Mutational analysis of a nanobody designed against a 2Fe-2S ferredoxin

A glutamate projecting from a helix marked the binding site on this alphaproteobacterial 2Fe-2S ferredoxin, amid loops bearing hydrophobic side chains and accessible backbone groups. The binder was a nanobody (VHH) of 112 residues. All structures and binding effects described here were computed, and none was measured.

Target sequence: MLRKIKVTFIINDEEERTVEAPIGLSILEIAHSNDLDLEGACEGSLACATCHVMLEEEFYNKLKKPTEAEEDMLDLAFGLTDTSRLGCQIILTEELDGIKVRLPSATRNIKL

Starting nanobody: EVQLVESGGGLVQAGGSLRLSCVASGITLGEERIAWYRQPPGNERDWVATIYGDNPVYADSVKGRFTVSRDNAKNTLYLQMNSLEPEDTATYYCWDSDNDIWGQGTLVTVSS

Folding the sequences together gives this model.
Amino acid sequence: MLRKIKVTFIINDEEERTVEAPIGLSILEIAHSNDLDLEGACEGSLACATCHVMLEEEFYNKLKKPTEAEEDMLDLAFGLTDTSRLGCQIILTEELDGIKVRLPSATRNIKL
Amino acid sequence: EVQLVESGGGLVQAGGSLRLSCVASGITLGEERIAWYRQPPGNERDWVATIYGDNPVYADSVKGRFTVSRDNAKNTLYLQMNSLEPEDTATYYCWDSDNDIWGQGTLVTVSS
């Protein structure tokens, strides 16, 4: 039996939706399995920036630094902030229990 | 029916290497998210590695030592484990999260 953590998605800066999710899945996978409107056109292959999300600084600082490949892909996202990451690169661990993930209010679908 | 069968486990000295296989049937690996997990004796299952397209991701404890790969022609997921440590002792499983199906596992024992 896999351990689960709580993940809260913040949609359009208004709606919060909290789900319990097993460790080892990505934020992108959890969003899709719960029918949240996070695109992820490349399905986690680092070939697009459509899974762009923003975090609280506390949780952002718990993540490993993005790789150069992730940083390059993030540069294509609209509305970057200091806590922006690609949701497909955020893998759930027990350390991230209670993480809040903000979906951008203006998302561009960039097919690469 | 969907089945996952792990193999390749065994007894190995610290510093040694093993290659695990997970053969899938009833699904196509490139279309499903299948990942490696492990369960140390007396502990809960932990995530080890996943590959998204050509983009592998790893748990911190195995990064740089383990390599996940996929052979679509054989419908097989691999885990190459190098520089094994006693803390790597566990039963290794593959998991299809979409169907919630586990393999039976393959035991890896690393002696000091």

Numbering runs sequentially along each chain and follows no antibody scheme. In the starting model, the glutamate, target E29, formed a salt bridge with binder R33 in CDR1 and a hydrogen bond with binder Y52 in CDR2. Binder framework residues Y37, W47 and W102, with W95 of CDR3, covered a patch comprising target L2, residues 22–25 and I91, while binder E44 and D46 paired with target R3. Every mutation was made in the nanobody, and each mutant was compared with the running best, initially the starting design.

1. G53H, in CDR2, was predicted to be strongly deleterious. The glycine had made no stable contact with the target, and the histidine mutant could not be docked reliably. A bulky ring may have been hard to accommodate next to binder Y52, or the loop may have needed the flexibility of glycine.

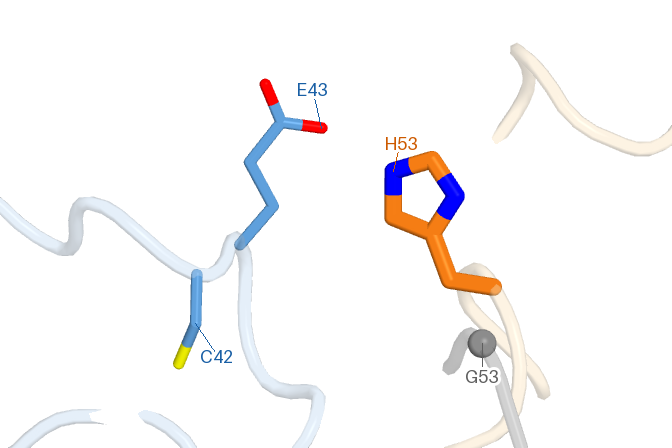
G53H overlaid on the earlier pose near target C42 and E43, with the old side chain in gray, the new one in orange and target residues in blue. Here and below, any dashes link polar atoms that lie close in one sampled model; the discussion ignores those that don't recur across predictions.

2. With Y52E and N55L, both in CDR2, predicted binding was much weaker. Y52 had rested against target E29 and G44, while N55 had hydrogen-bonded to the G44 backbone and touched S45 and L46. No dependable complex emerged. Glutamate could repel E29, and a leucine side chain cannot form hydrogen bonds, so either mutation may have been responsible.

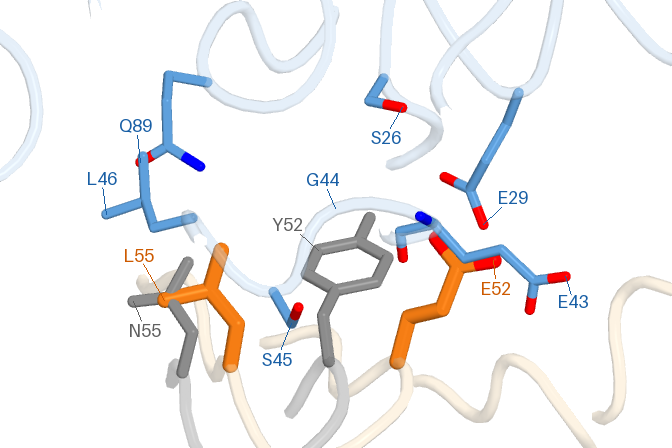
Y52E and N55L overlaid on the earlier pose, with target E29, E43–L46 and Q89.

3. The calculation strongly disfavored S97L in CDR3. The serine had only grazed target L25, and although leucine might seem a natural partner for it, the mutant's placement became uncertain. So slight an original contact did not explain the loss.

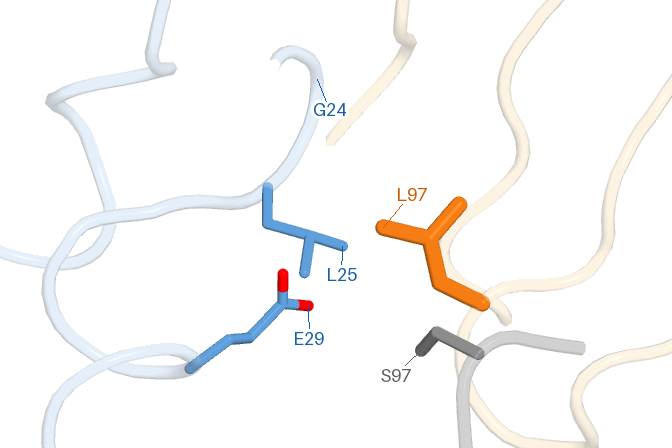
S97L beside target G24, L25 and E29.

4. Y52A with G53D was predicted to be deleterious. The nanobody shifted, leaving A52 in faint contact with target C88, Q89 and I91, while D53 hydrogen-bonded to Q89. Binder W47 reached target I23 and binder T50 bonded to the G24 backbone. These gains apparently did not offset the loss of the tyrosine's bond to E29 and of the links from binder E44 and R45 to target R3.

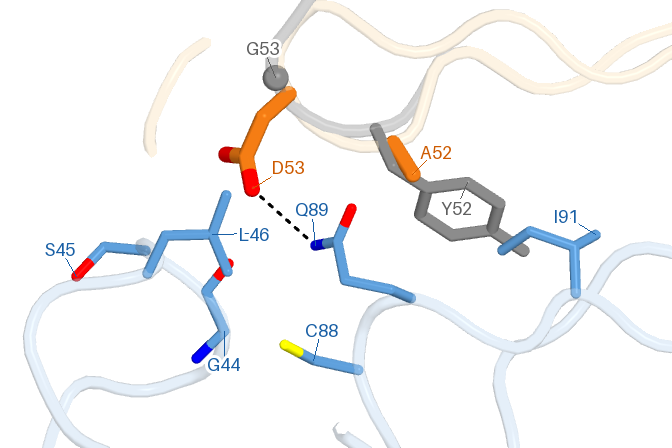
Y52A and G53D, with the old binder overlaid on the new pose, near target G44–L46, C88, Q89 and I91.

5. N55F alone made predicted binding much weaker. The phenylalanine still lay against target L46 but lacked the asparagine's hydrogen bond to the G44 backbone and its contact with S45. Elsewhere, binder R45 lost its backbone bond to target R3, and binder D60 no longer packed against target K64. Hydrophobic contact seemed a poor substitute for a polar link here.

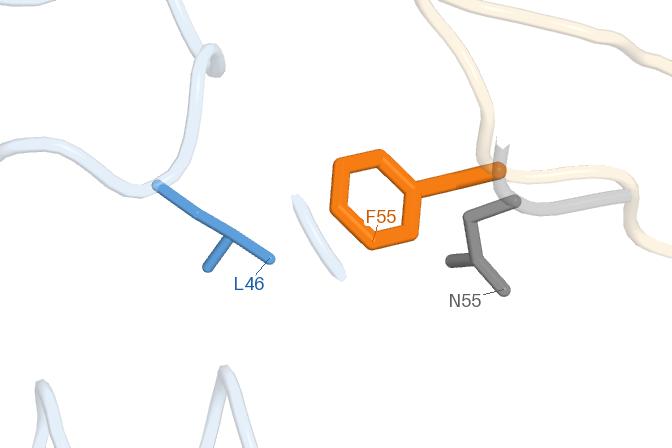
N55F beside target L46, with the old binder overlaid on the new pose.

6. The triple mutant Y52M, N55Y and S97D was heavily disfavored by the calculation. It replaced both CDR2 residues that had hydrogen-bonded to target E29 and G44, and introduced a negative charge near target L25. Without a credible model of the complex, the effects could not be separated.

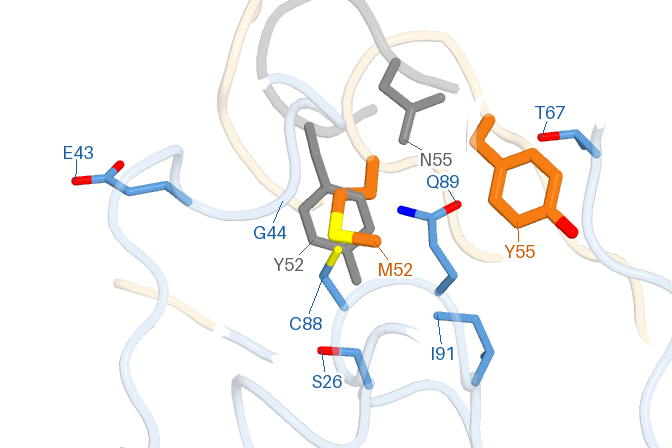
Y52M and N55Y, with target S26, E43, G44, T67, C88, Q89 and I91.

7. T50V, Y52F and S97N together were predicted to be highly deleterious. T50, in CDR2, had lightly touched target G24, and no binding mode could be assigned to the mutant. T50V and Y52F preserved shape but removed hydroxyl groups, including the one suited to bonding with target E29. That loss may have mattered, although S97N could also have contributed.

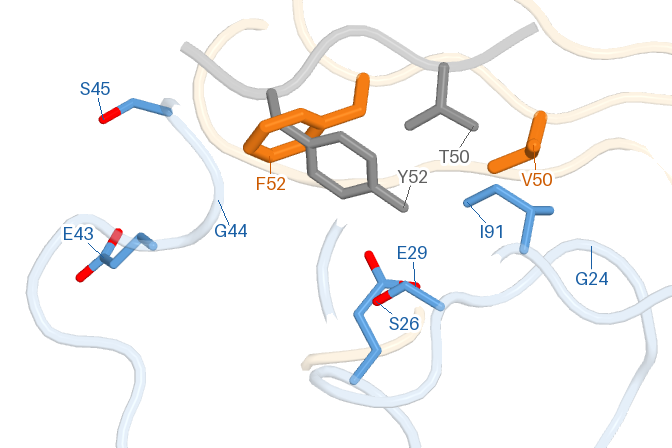
Y52F and T50V, with target G24, S26, E29, E43–S45 and I91.

8. For Y52T, predicted binding was weaker. Threonine lost the contact with target E29 and merely brushed G44, C88, Q89 and I91. As in mutant 4, binder W47 and T50 engaged target I23 and G24 while binder E44 and R45 released R3. Binder D60 also approached the like-charged target E95. Shortening residue 52 thus appeared to rearrange the interface without sufficient compensation.

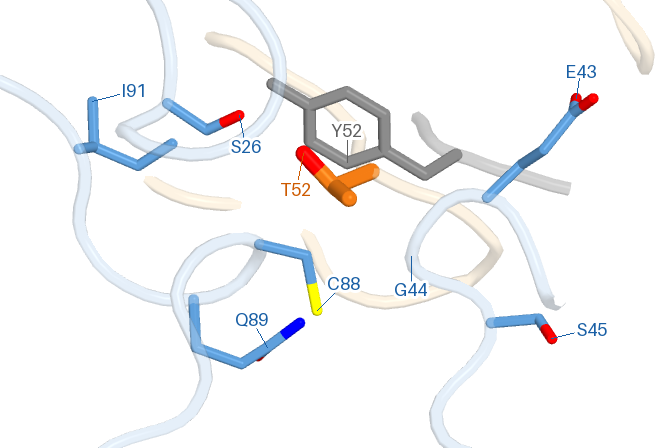
Y52T, with target S26, E43–S45, C88, Q89 and I91.

9. T50I with N55H was predicted to weaken binding greatly. Isoleucine added hydrophobic bulk where threonine had skimmed target G24, and histidine replaced the amide that had bonded to the G44 backbone. Crowding at either position was plausible, but the modelled complex was too uncertain to show it.

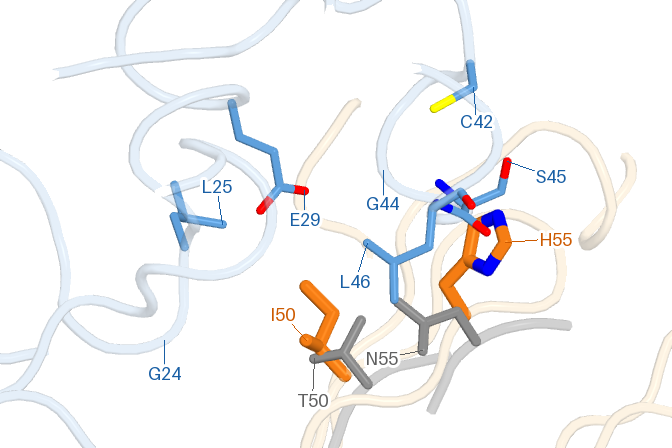
N55H and T50I overlaid on the earlier pose, with target G24, L25, E29, C42 and G44–L46.

10. Y52A, G53H and D98G together were predicted to be beneficial, and this mutant became the running best. The nanobody shifted, with A52 just reaching target C88, Q89 and I91. H53 lay against target S45 and L46 and hydrogen-bonded to the S45 backbone, while CDR3 position 98 had no lasting contact before or after. Binder W47 gained target I23 and T93, and binder T50 bonded to the G24 backbone. The salt bridges from binder R33 to E29 and binder E44 to R3 were lost. Since G53H alone had been disfavored, removing the tyrosine may have made room for histidine, although a contribution from D98G could not be excluded.

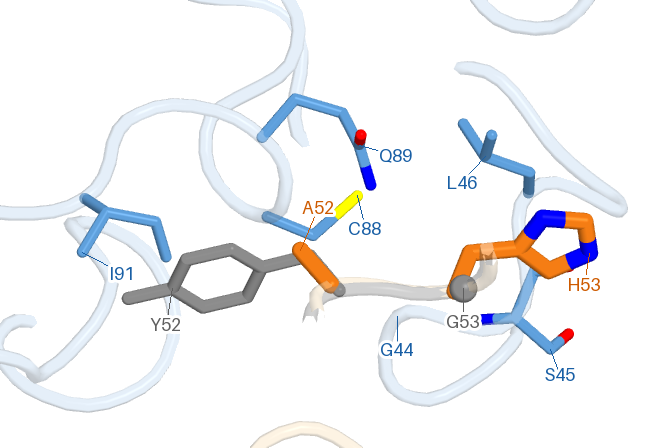
Y52A and G53H, with the old binder overlaid on the new pose, near target G44–L46, C88, Q89 and I91.

11. Adding R33N, A52K and S97N to the new running best was strongly disfavored by the calculation. R33 had bonded through its backbone to target E29, A52 had sat near C88, Q89 and I91, and S97 now rested on L25. The mutant found no settled position. Removing a positive charge near E29 or restoring a long side chain at 52 could each have been costly.

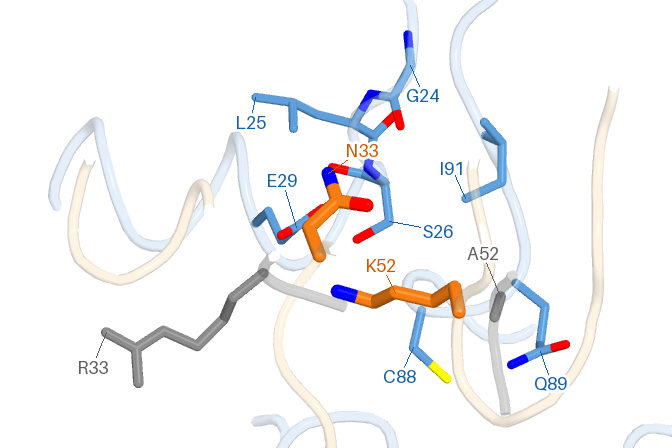
R33N and A52K overlaid on the earlier pose, with target G24–S26, E29, C88, Q89 and I91.

12. Predicted binding was far weaker with E32D, P56Y and S97D. E32, in CDR1, had lain against target E29, and the backbone of P56, in CDR2, had bonded to target K64. The mutant yielded no trustworthy complex. Aspartate at 97 might have been repelled by nearby E29, but the other mutations prevented a firm assignment.

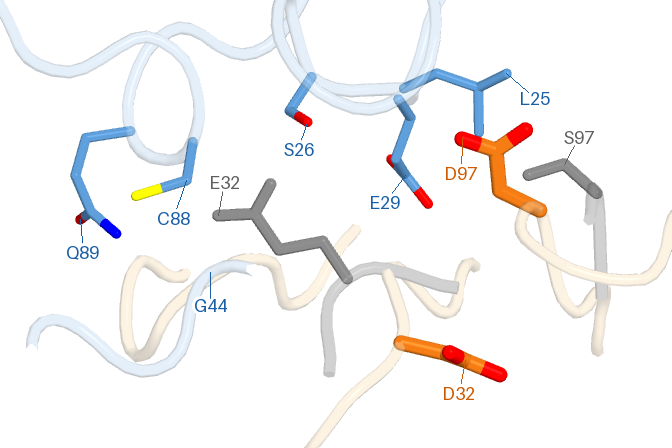
S97D and E32D overlaid on the earlier pose, with target L25, S26, E29, G44, C88 and Q89.

13. The CDR2 combination T50I, H53V and N55Q was predicted to be severely deleterious. T50 and H53 had bonded to the backbone at target G24 and S45, respectively, and N55 in this pose had bonded to K64 and touched T67. Isoleucine and valine side chains cannot make such bonds, and glutamine holds its amide farther out. Any of these changes might explain why no reliable pose remained.

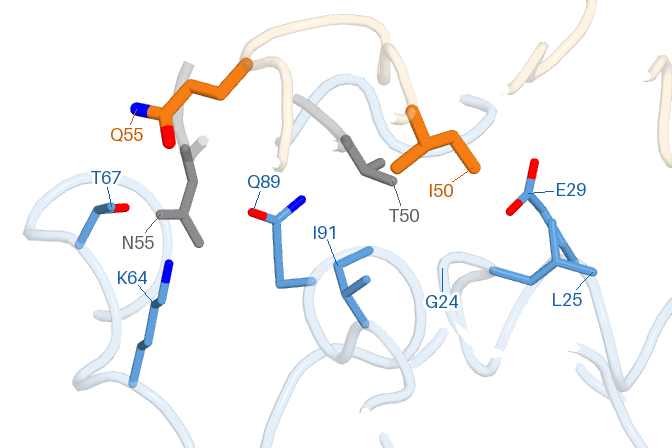
T50I and N55Q, with target G24, L25, E29, K64, T67, Q89 and I91.

14. E31S, N55E and S97D were, in combination, strongly disfavored by the calculation. E31, in CDR1, had made only marginal contact with target E43. Glutamate at 55 could in principle have paired with target K64, but the docking was too uncertain to support this. The mutant also shared S97D with mutants 6 and 12, again without isolating it.

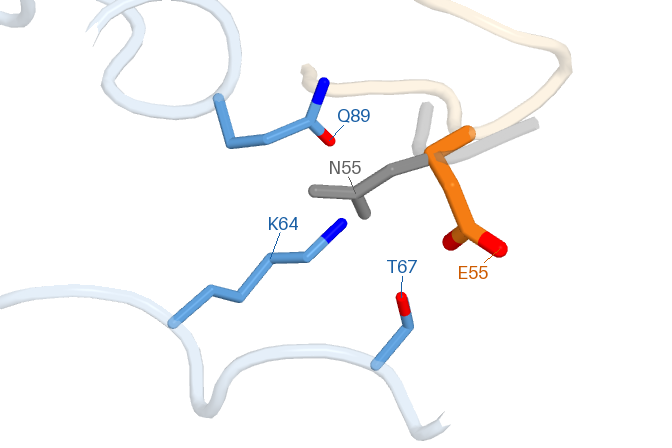
N55E beside target K64, T67 and Q89.

15. P56Q was predicted to be beneficial and was carried forward into the running best. Glutamine retained the proline's backbone hydrogen bond to target K64, and the gains lay with its neighbors. Binder D54 settled against target T67 and binder N55 bonded to the Q89 backbone, although binder W47 lost contact with I91. Releasing the proline's constraint probably allowed CDR2 to fit the surface more closely.

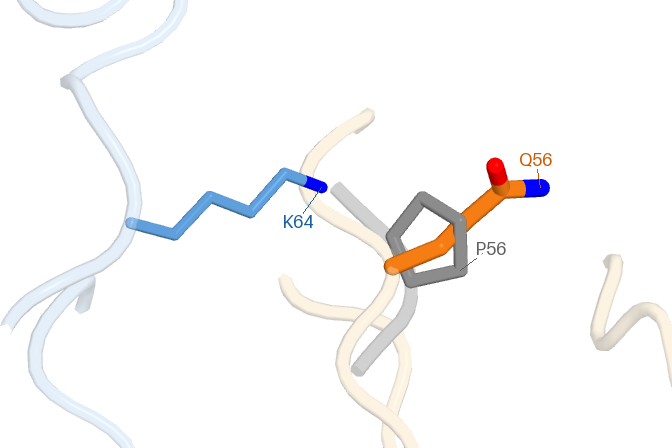
P56Q beside target K64.

16. E32D with S97L gave weaker predicted binding. Neither glutamate nor aspartate at 32 held a consistent contact. S97 had by now acquired a hydrogen bond to target E29, whereas leucine touched both L25 and E29 without one. Placing a nonpolar group against a carboxylate was a plausible cost, even though binder D60 moved away from the like-charged target E95.

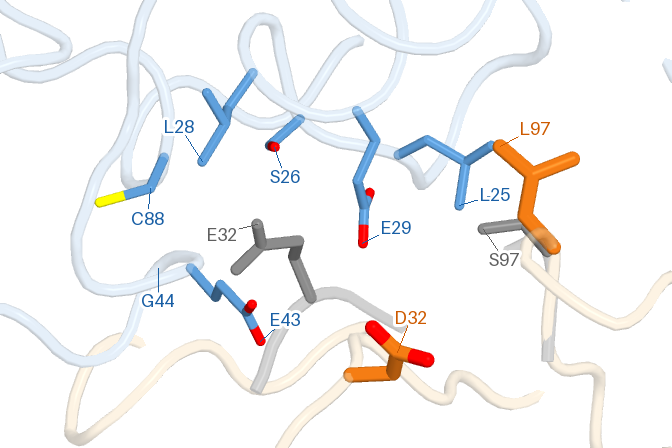
S97L and E32D, with target L25, S26, L28, E29, E43, G44 and C88.

17. The calculation favored E31D with E32R, and both were retained. Neither glutamate had held a stable contact, but D31 now lay against target S45 and R32 formed a salt bridge with target E43. Binder R33 gained a bond to the G24 backbone and contacts with L25 and I91. Binder E44 and W95 lost contact with target M1 and L25, respectively, and binder D60 drew away from target E95. The charge reversal plausibly suited this acidic region, although the two mutations were not tested separately.

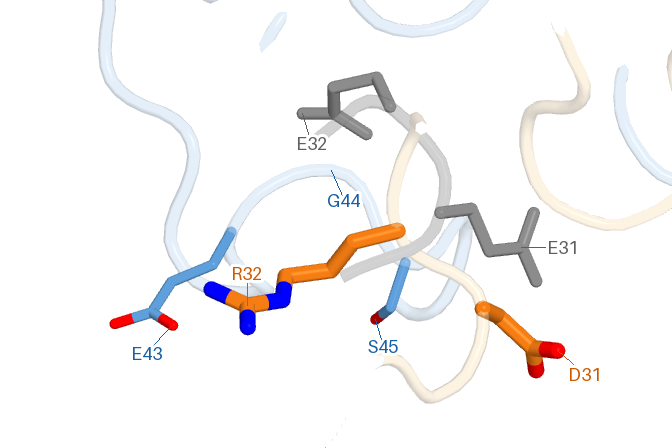
E32R and E31D, with the old binder overlaid on the new pose, near target E43, G44 and S45.

Mutant 17 was the best design overall, carrying E31D, E32R, Y52A, G53H, P56Q and D98G. Its interface was modelled with confidence, and its predicted binding was much stronger than that of the starting nanobody.

Final nanobody: EVQLVESGGGLVQAGGSLRLSCVASGITLGDRRIAWYRQPPGNERDWVATIAHDNQVYADSVKGRFTVSRDNAKNTLYLQMNSLEPEDTATYYCWDSGNDIWGQGTLVTVSS

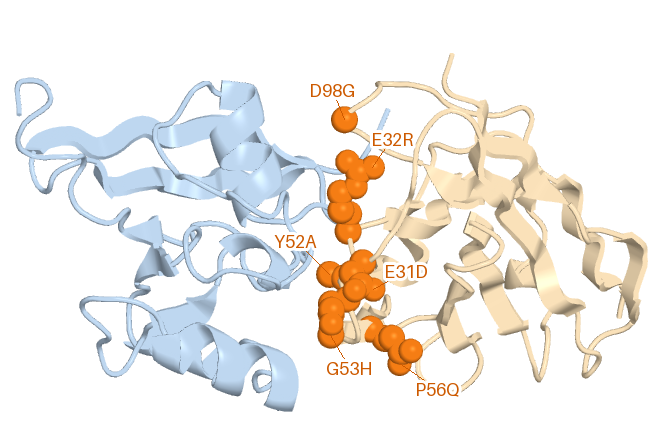
The final complex, with the target in pale blue, the binder in pale orange and side chains that differ from the start as orange spheres.

The predictions favored a binder that met the target's charges with opposite ones: arginines at 32 and 33 for target E43 and E29, and aspartate at 46 for target R3. Aromatic residues at binder positions 37, 47, 95 and 102 covered target L2, I23, G24 and T93 throughout much of the final interface, although they were never varied, and binder V57 rested on target I91.

In CDR2, the favored arrangement combined a small residue at 52 with histidine at 53 against target L46, a pairing tested only alongside D98G. Short polar side chains at 50, 54 and 55 supplied hydrogen bonds to target G24, T67, K64 and Q89, and glutamine was preferred to proline at 56. In CDR3, serine suited position 97, beside target L25 and E29.

The predictions argued against enlarging residue 53 while Y52 remained, or shortening residue 52 alone. Every mutant that replaced T50, N55 or S97 was also disfavored, although only N55F and S97L were tested singly. At these positions, the calculations favored keeping small hydrogen-bonding side chains and avoiding hydrophobic bulk.